A glutamate on a helix of thiosulfate sulfurtransferase, the target here, meets a histidine, a tryptophan and a threonine of the starting nanobody, in a site rich in acidic side chains. Every structure and every effect on binding below is computed rather than measured.

Target: MTVTDTPTSRTLEIVHAAQEKLDRLTPQEAAAALDQGVLFIDTRTSEEQAADGVIPGAISVPRNAVEAFLDPTHRPLFTPEEAADLPPVPEPDQQVIVLCNLGLASSLSAASLQRIGLRGATDVEGGFQAWKAAGLPVVDASSS

Starting nanobody: EVQLVESGGGLVQAGGSLRLSCVASGITKFHKHMAWYRQPPGNERDWVATIGRSGAYVADSVKGRFTVSRDNAKNTLYLQMNSLEPEDTATYYCWDRWNHIWGQGTLVTVSS

Numbering is sequential along each chain and follows no antibody scheme, which makes that glutamate target E29. Each round mutates the parent sequence, the best nanobody so far.

## Round 1

Q: What does K32R do in the binder's CDR1?

A: Computed binding stays about level. K32 only grazes target E20 and D23, and the arginine finds no lasting contact, so little seems to be at stake. The mutation is not kept.

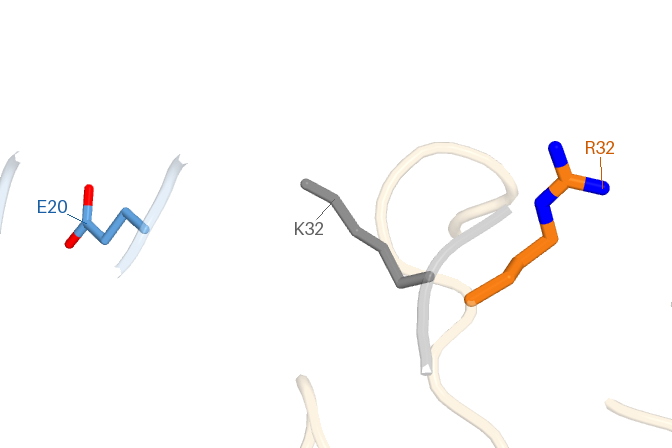
K32R near target E20, with the old side chain gray, the new one orange and the target blue. Only one of the repeated predictions is pictured each time, with dashes for its possible hydrogen bonds; the description keeps to bonds found in a majority of the models.

## Round 2

Q: How does R97T in CDR3 fare?

A: It is predicted to impair binding severely and is dropped. R97 forms a salt bridge with target E125 and a hydrogen bond to the backbone of target R24. Short, neutral threonine probably cannot replace these links, and the variant has no reliable placement on the target.

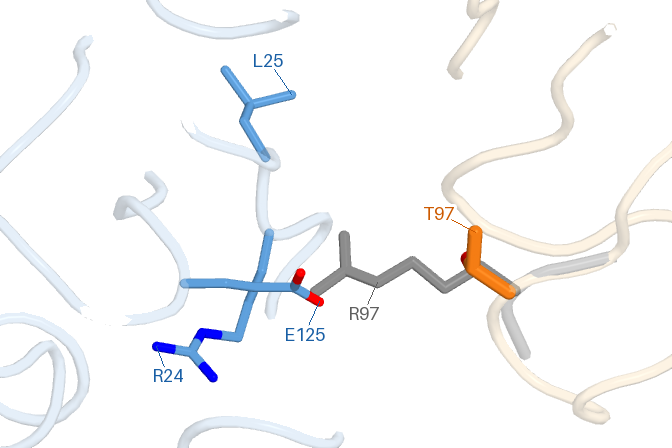
R97T overlaid on the parent's pose, with target R24, L25 and E125.

## Round 3

Q: What about R97K at the same position?

A: Computed binding goes up, and K97 enters the parent sequence. Lysine keeps both the salt bridge to target E125 and the bond to the R24 backbone. Its charge no longer crowds that of target R24, as arginine's did, which probably explains the gain.

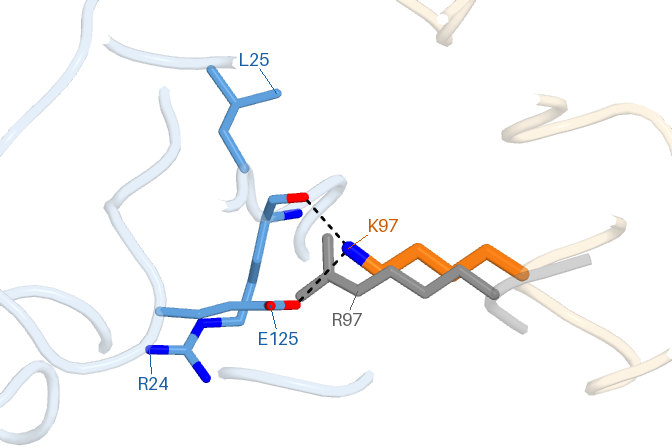
R97K beside target R24, L25 and E125.

## Round 4

Q: What follows from R53Y in CDR2 with K97Y in CDR3?

A: Computed binding falls steeply, so neither is kept. Binder R53 rests against target D23 and hydrogen-bonds to the backbone of target K21, while K97 pairs with target E125. With two tyrosines, the binding mode becomes uncertain. Removing two positive charges from an acidic site is a plausible cause, though their shares cannot be separated.

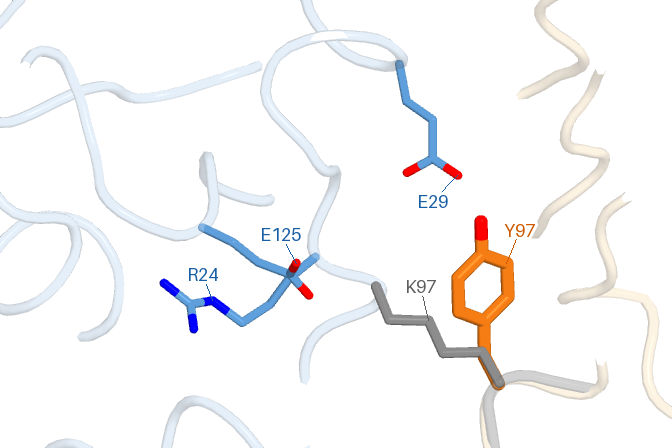
K97Y overlaid on the parent's pose, with target R24, E29 and E125.

## Round 5

Q: What happens with T50I and S54R, both in CDR2?

A: The pair is predicted to impair binding greatly and is discarded. T50 lies against target E29 and hydrogen-bonds to it, and S54 touches target Q95. Isoleucine cannot make that bond and arginine adds bulk, but either could be why no dependable complex emerges.

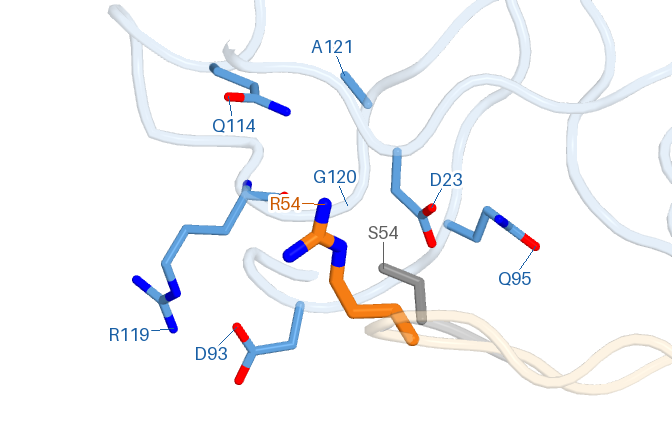
S54R overlaid on the parent's pose, near target D93, Q95 and R119.

## Round 6

Q: How do T50Y and A56Q in CDR2 affect the design?

A: Computed binding drops sharply, and the parent sequence stands. A56 bonds to target Q36 through its backbone, which glutamine could also do in principle. Tyrosine keeps a hydroxyl at position 50 but may hold it too far out for target E29. The variant's placement is too uncertain to confirm this.

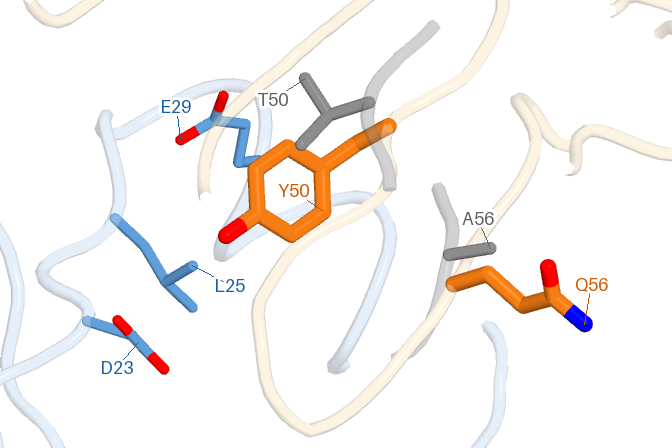
T50Y and A56Q with target D23, L25 and E29.

## Round 7

Q: What comes of R53D with Y57W, again in CDR2?

A: A large loss of binding is predicted, and both are set aside. Aspartate puts a negative charge where R53 meets target D23. Tryptophan enlarges a ring that lies on target A32 and A33, and removes the hydroxyl that probably bonds to target Q95. Repulsion or poor fit could explain the lack of a settled pose.

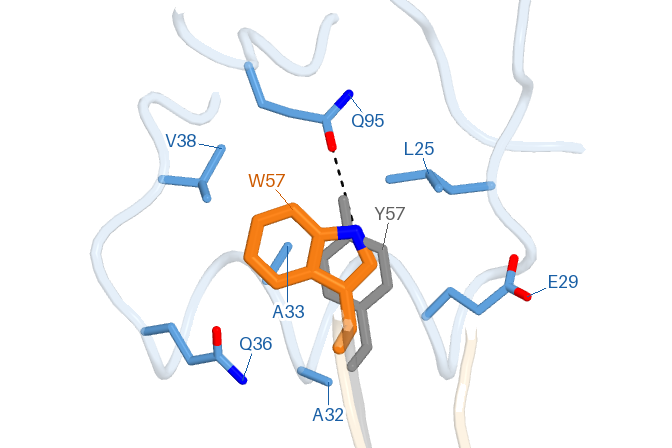
Y57W among target L25, A32, A33, Q36 and Q95.

## Round 8

Q: What is the effect of K32T in CDR1 plus K97Y in CDR3?

A: Computed binding goes far down, with no trustworthy pose, and neither is retained. K32 only brushes target D23, whereas K97 holds target E125 and the R24 backbone. Given round 2, losing the charge at 97 is the likelier cause, although K97Y is not tested alone.

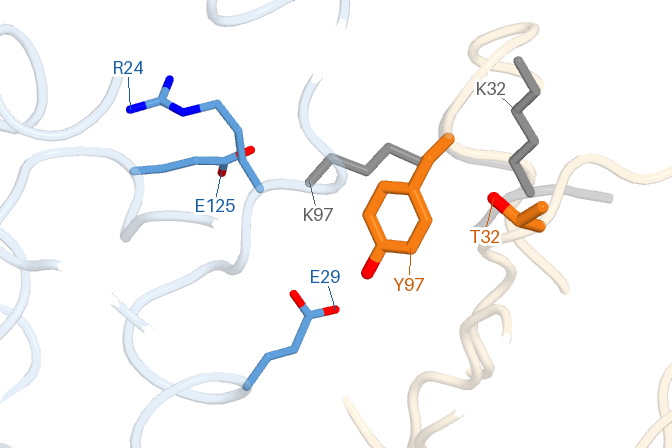
The K97Y and K32T variant overlaid on the parent's pose, with target R24, E29 and E125.

## Round 9

Q: How does the design respond to T50S and Y57K in CDR2?

A: Together they are predicted to impair binding heavily, leaving the parent sequence unchanged. Serine keeps a hydroxyl for target E29 but lacks threonine's methyl, and lysine offers no flat ring to target A32 and A33. Lost packing may be why the nanobody finds no clear position.

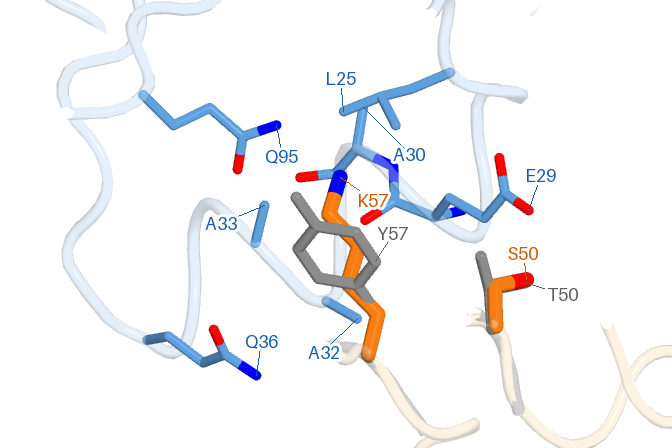
Y57K and T50S overlaid on the parent's pose, near target E29, A32, A33 and Q95.

## Round 10

Q: What do G52V in CDR2 and W98K in CDR3 do together?

A: They are predicted to improve binding, and both are carried forward. Valine presses against target D23, which glycine hardly reached. W98 only skimmed target E20, and K98 has no stable partner here, though its charge may suit the acidic surroundings.

Elsewhere, binder R53 gains a salt bridge to target D23, S54 bonds to the backbone of target D93, and Y57 meets target Q36. Binder H33 loses its hydrogen bonds to target D23 and E29. Neither mutation can be credited alone.

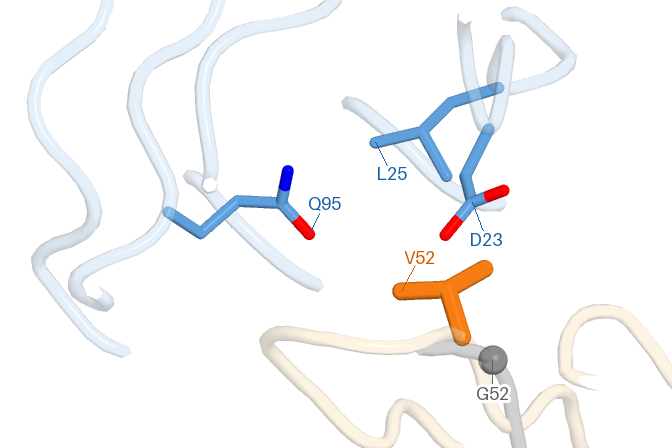
G52V beside target D23, L25 and Q95.

## Round 11

Q: What results from S54R in CDR2 with K97R in CDR3?

A: Computed binding goes down, and the pair is dropped. R54 trades serine's bond to the backbone of target D93 for a salt bridge with that residue, but comes close to positively charged target R119. R97 still pairs with target E125 yet loses the bond to the R24 backbone. These costs apparently outweigh the new salt bridge.

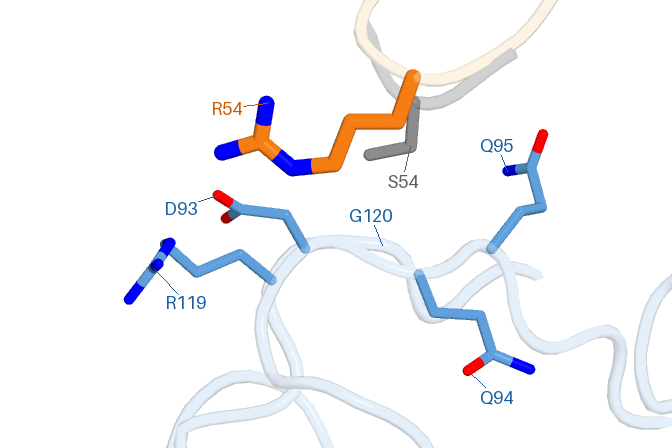
S54R with target D93, Q95 and R119.

## Round 12

Q: How do F30D and K32R in CDR1 fare?

A: Computed binding rises, and both join the parent sequence. Position 30 has no persistent target contact before or after, and R32 gains only a glancing one with target D23. Binder K98 gains a hydrogen bond to the backbone of target L22, while R53 loses its bond to target K21. These contacts do not clearly explain the gain, and K32R alone was neutral in an earlier background.

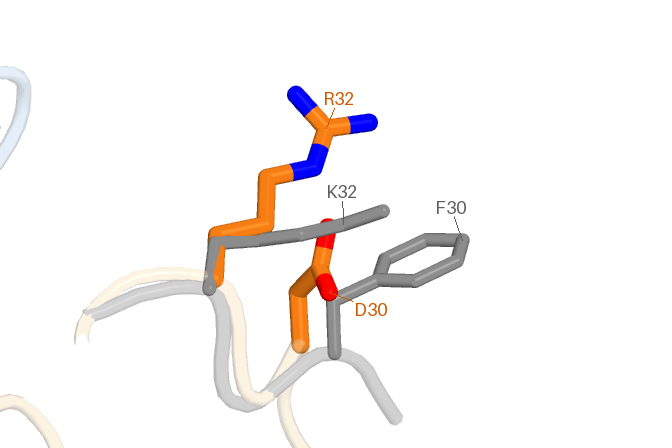
K32R and F30D, with no target residue near enough to draw.

## Round 13

Q: What does V52P do in CDR2?

A: It is predicted to impair binding, so valine stays. Firm contact with target D23 gives way to faint touches on target D23, L25 and Q95, suggesting that proline fills this space less well.

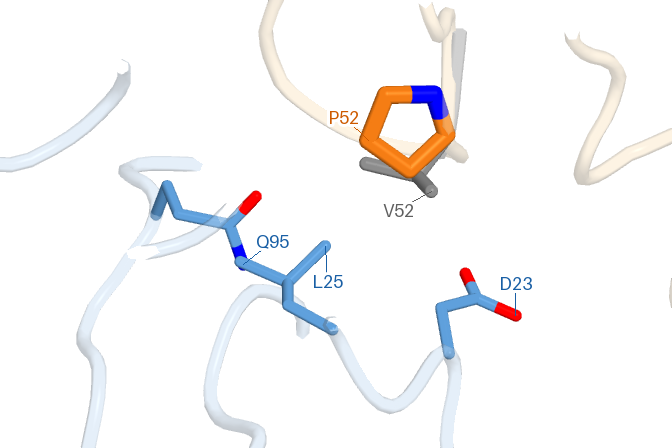
V52P near target D23, L25 and Q95.

## Round 14

Q: And S54A in the same loop?

A: Predicted binding is essentially unchanged, and serine remains. Alanine still sits against target Q95 but loses the hydrogen bond to the backbone of target D93, so that bond appears to contribute little.

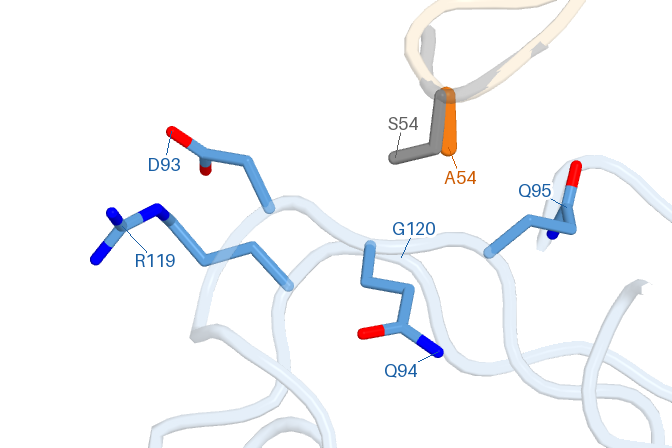
S54A with target D93, Q95 and R119.

## Round 15

Q: What happens with T50R in CDR2?

A: Computed binding plunges, and the mutation is rejected. Threonine fits against target E29 and hydrogen-bonds to it, whereas arginine yields no credible pose. Although its charge complements glutamate, it is probably too large for the spot.

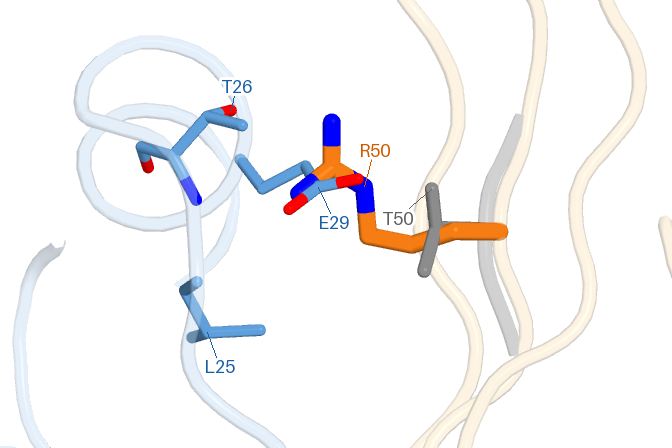
T50R overlaid on the parent's pose, with target L25, T26 and E29.

## What this target wants

The best design comes from round 12 and carries F30D, K32R, G52V, R97K and W98K. Its predicted binding is far better than the start's, and its interface is modelled with confidence.

Final nanobody: EVQLVESGGGLVQAGGSLRLSCVASGITKDHRHMAWYRQPPGNERDWVATIVRSGAYVADSVKGRFTVSRDNAKNTLYLQMNSLEPEDTATYYCWDKKNHIWGQGTLVTVSS

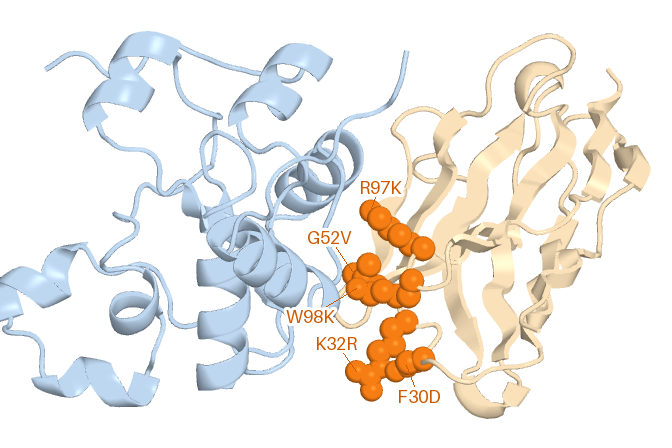
The final complex, with the target pale blue, the binder pale orange and the mutated side chains as orange spheres.

The predictions favor well-placed positive charge in CDR3. Binder K97 links target E125 and the R24 backbone. K98, adopted alongside V52, ends up forming a salt bridge with target D23 and hydrogen bonds to the backbones of target E20 and L22.

In CDR2, they favor threonine at 50 against target E29, compact valine at 52 against target D23, and serine or alanine at 54. Binder Y57 covers target L25, A32, A33 and Q36 and bonds to Q95, while framework W47 rests on target Q28 and E29. Binder R53 and Y57 seem worth keeping, though they are only changed alongside other mutations.

The predictions argue against neutral residues at 97, proline at 52 and replacing T50, especially with something bulky. They also suggest caution with arginine near target R24 or R119, because even an acidic site has positive charges of its own.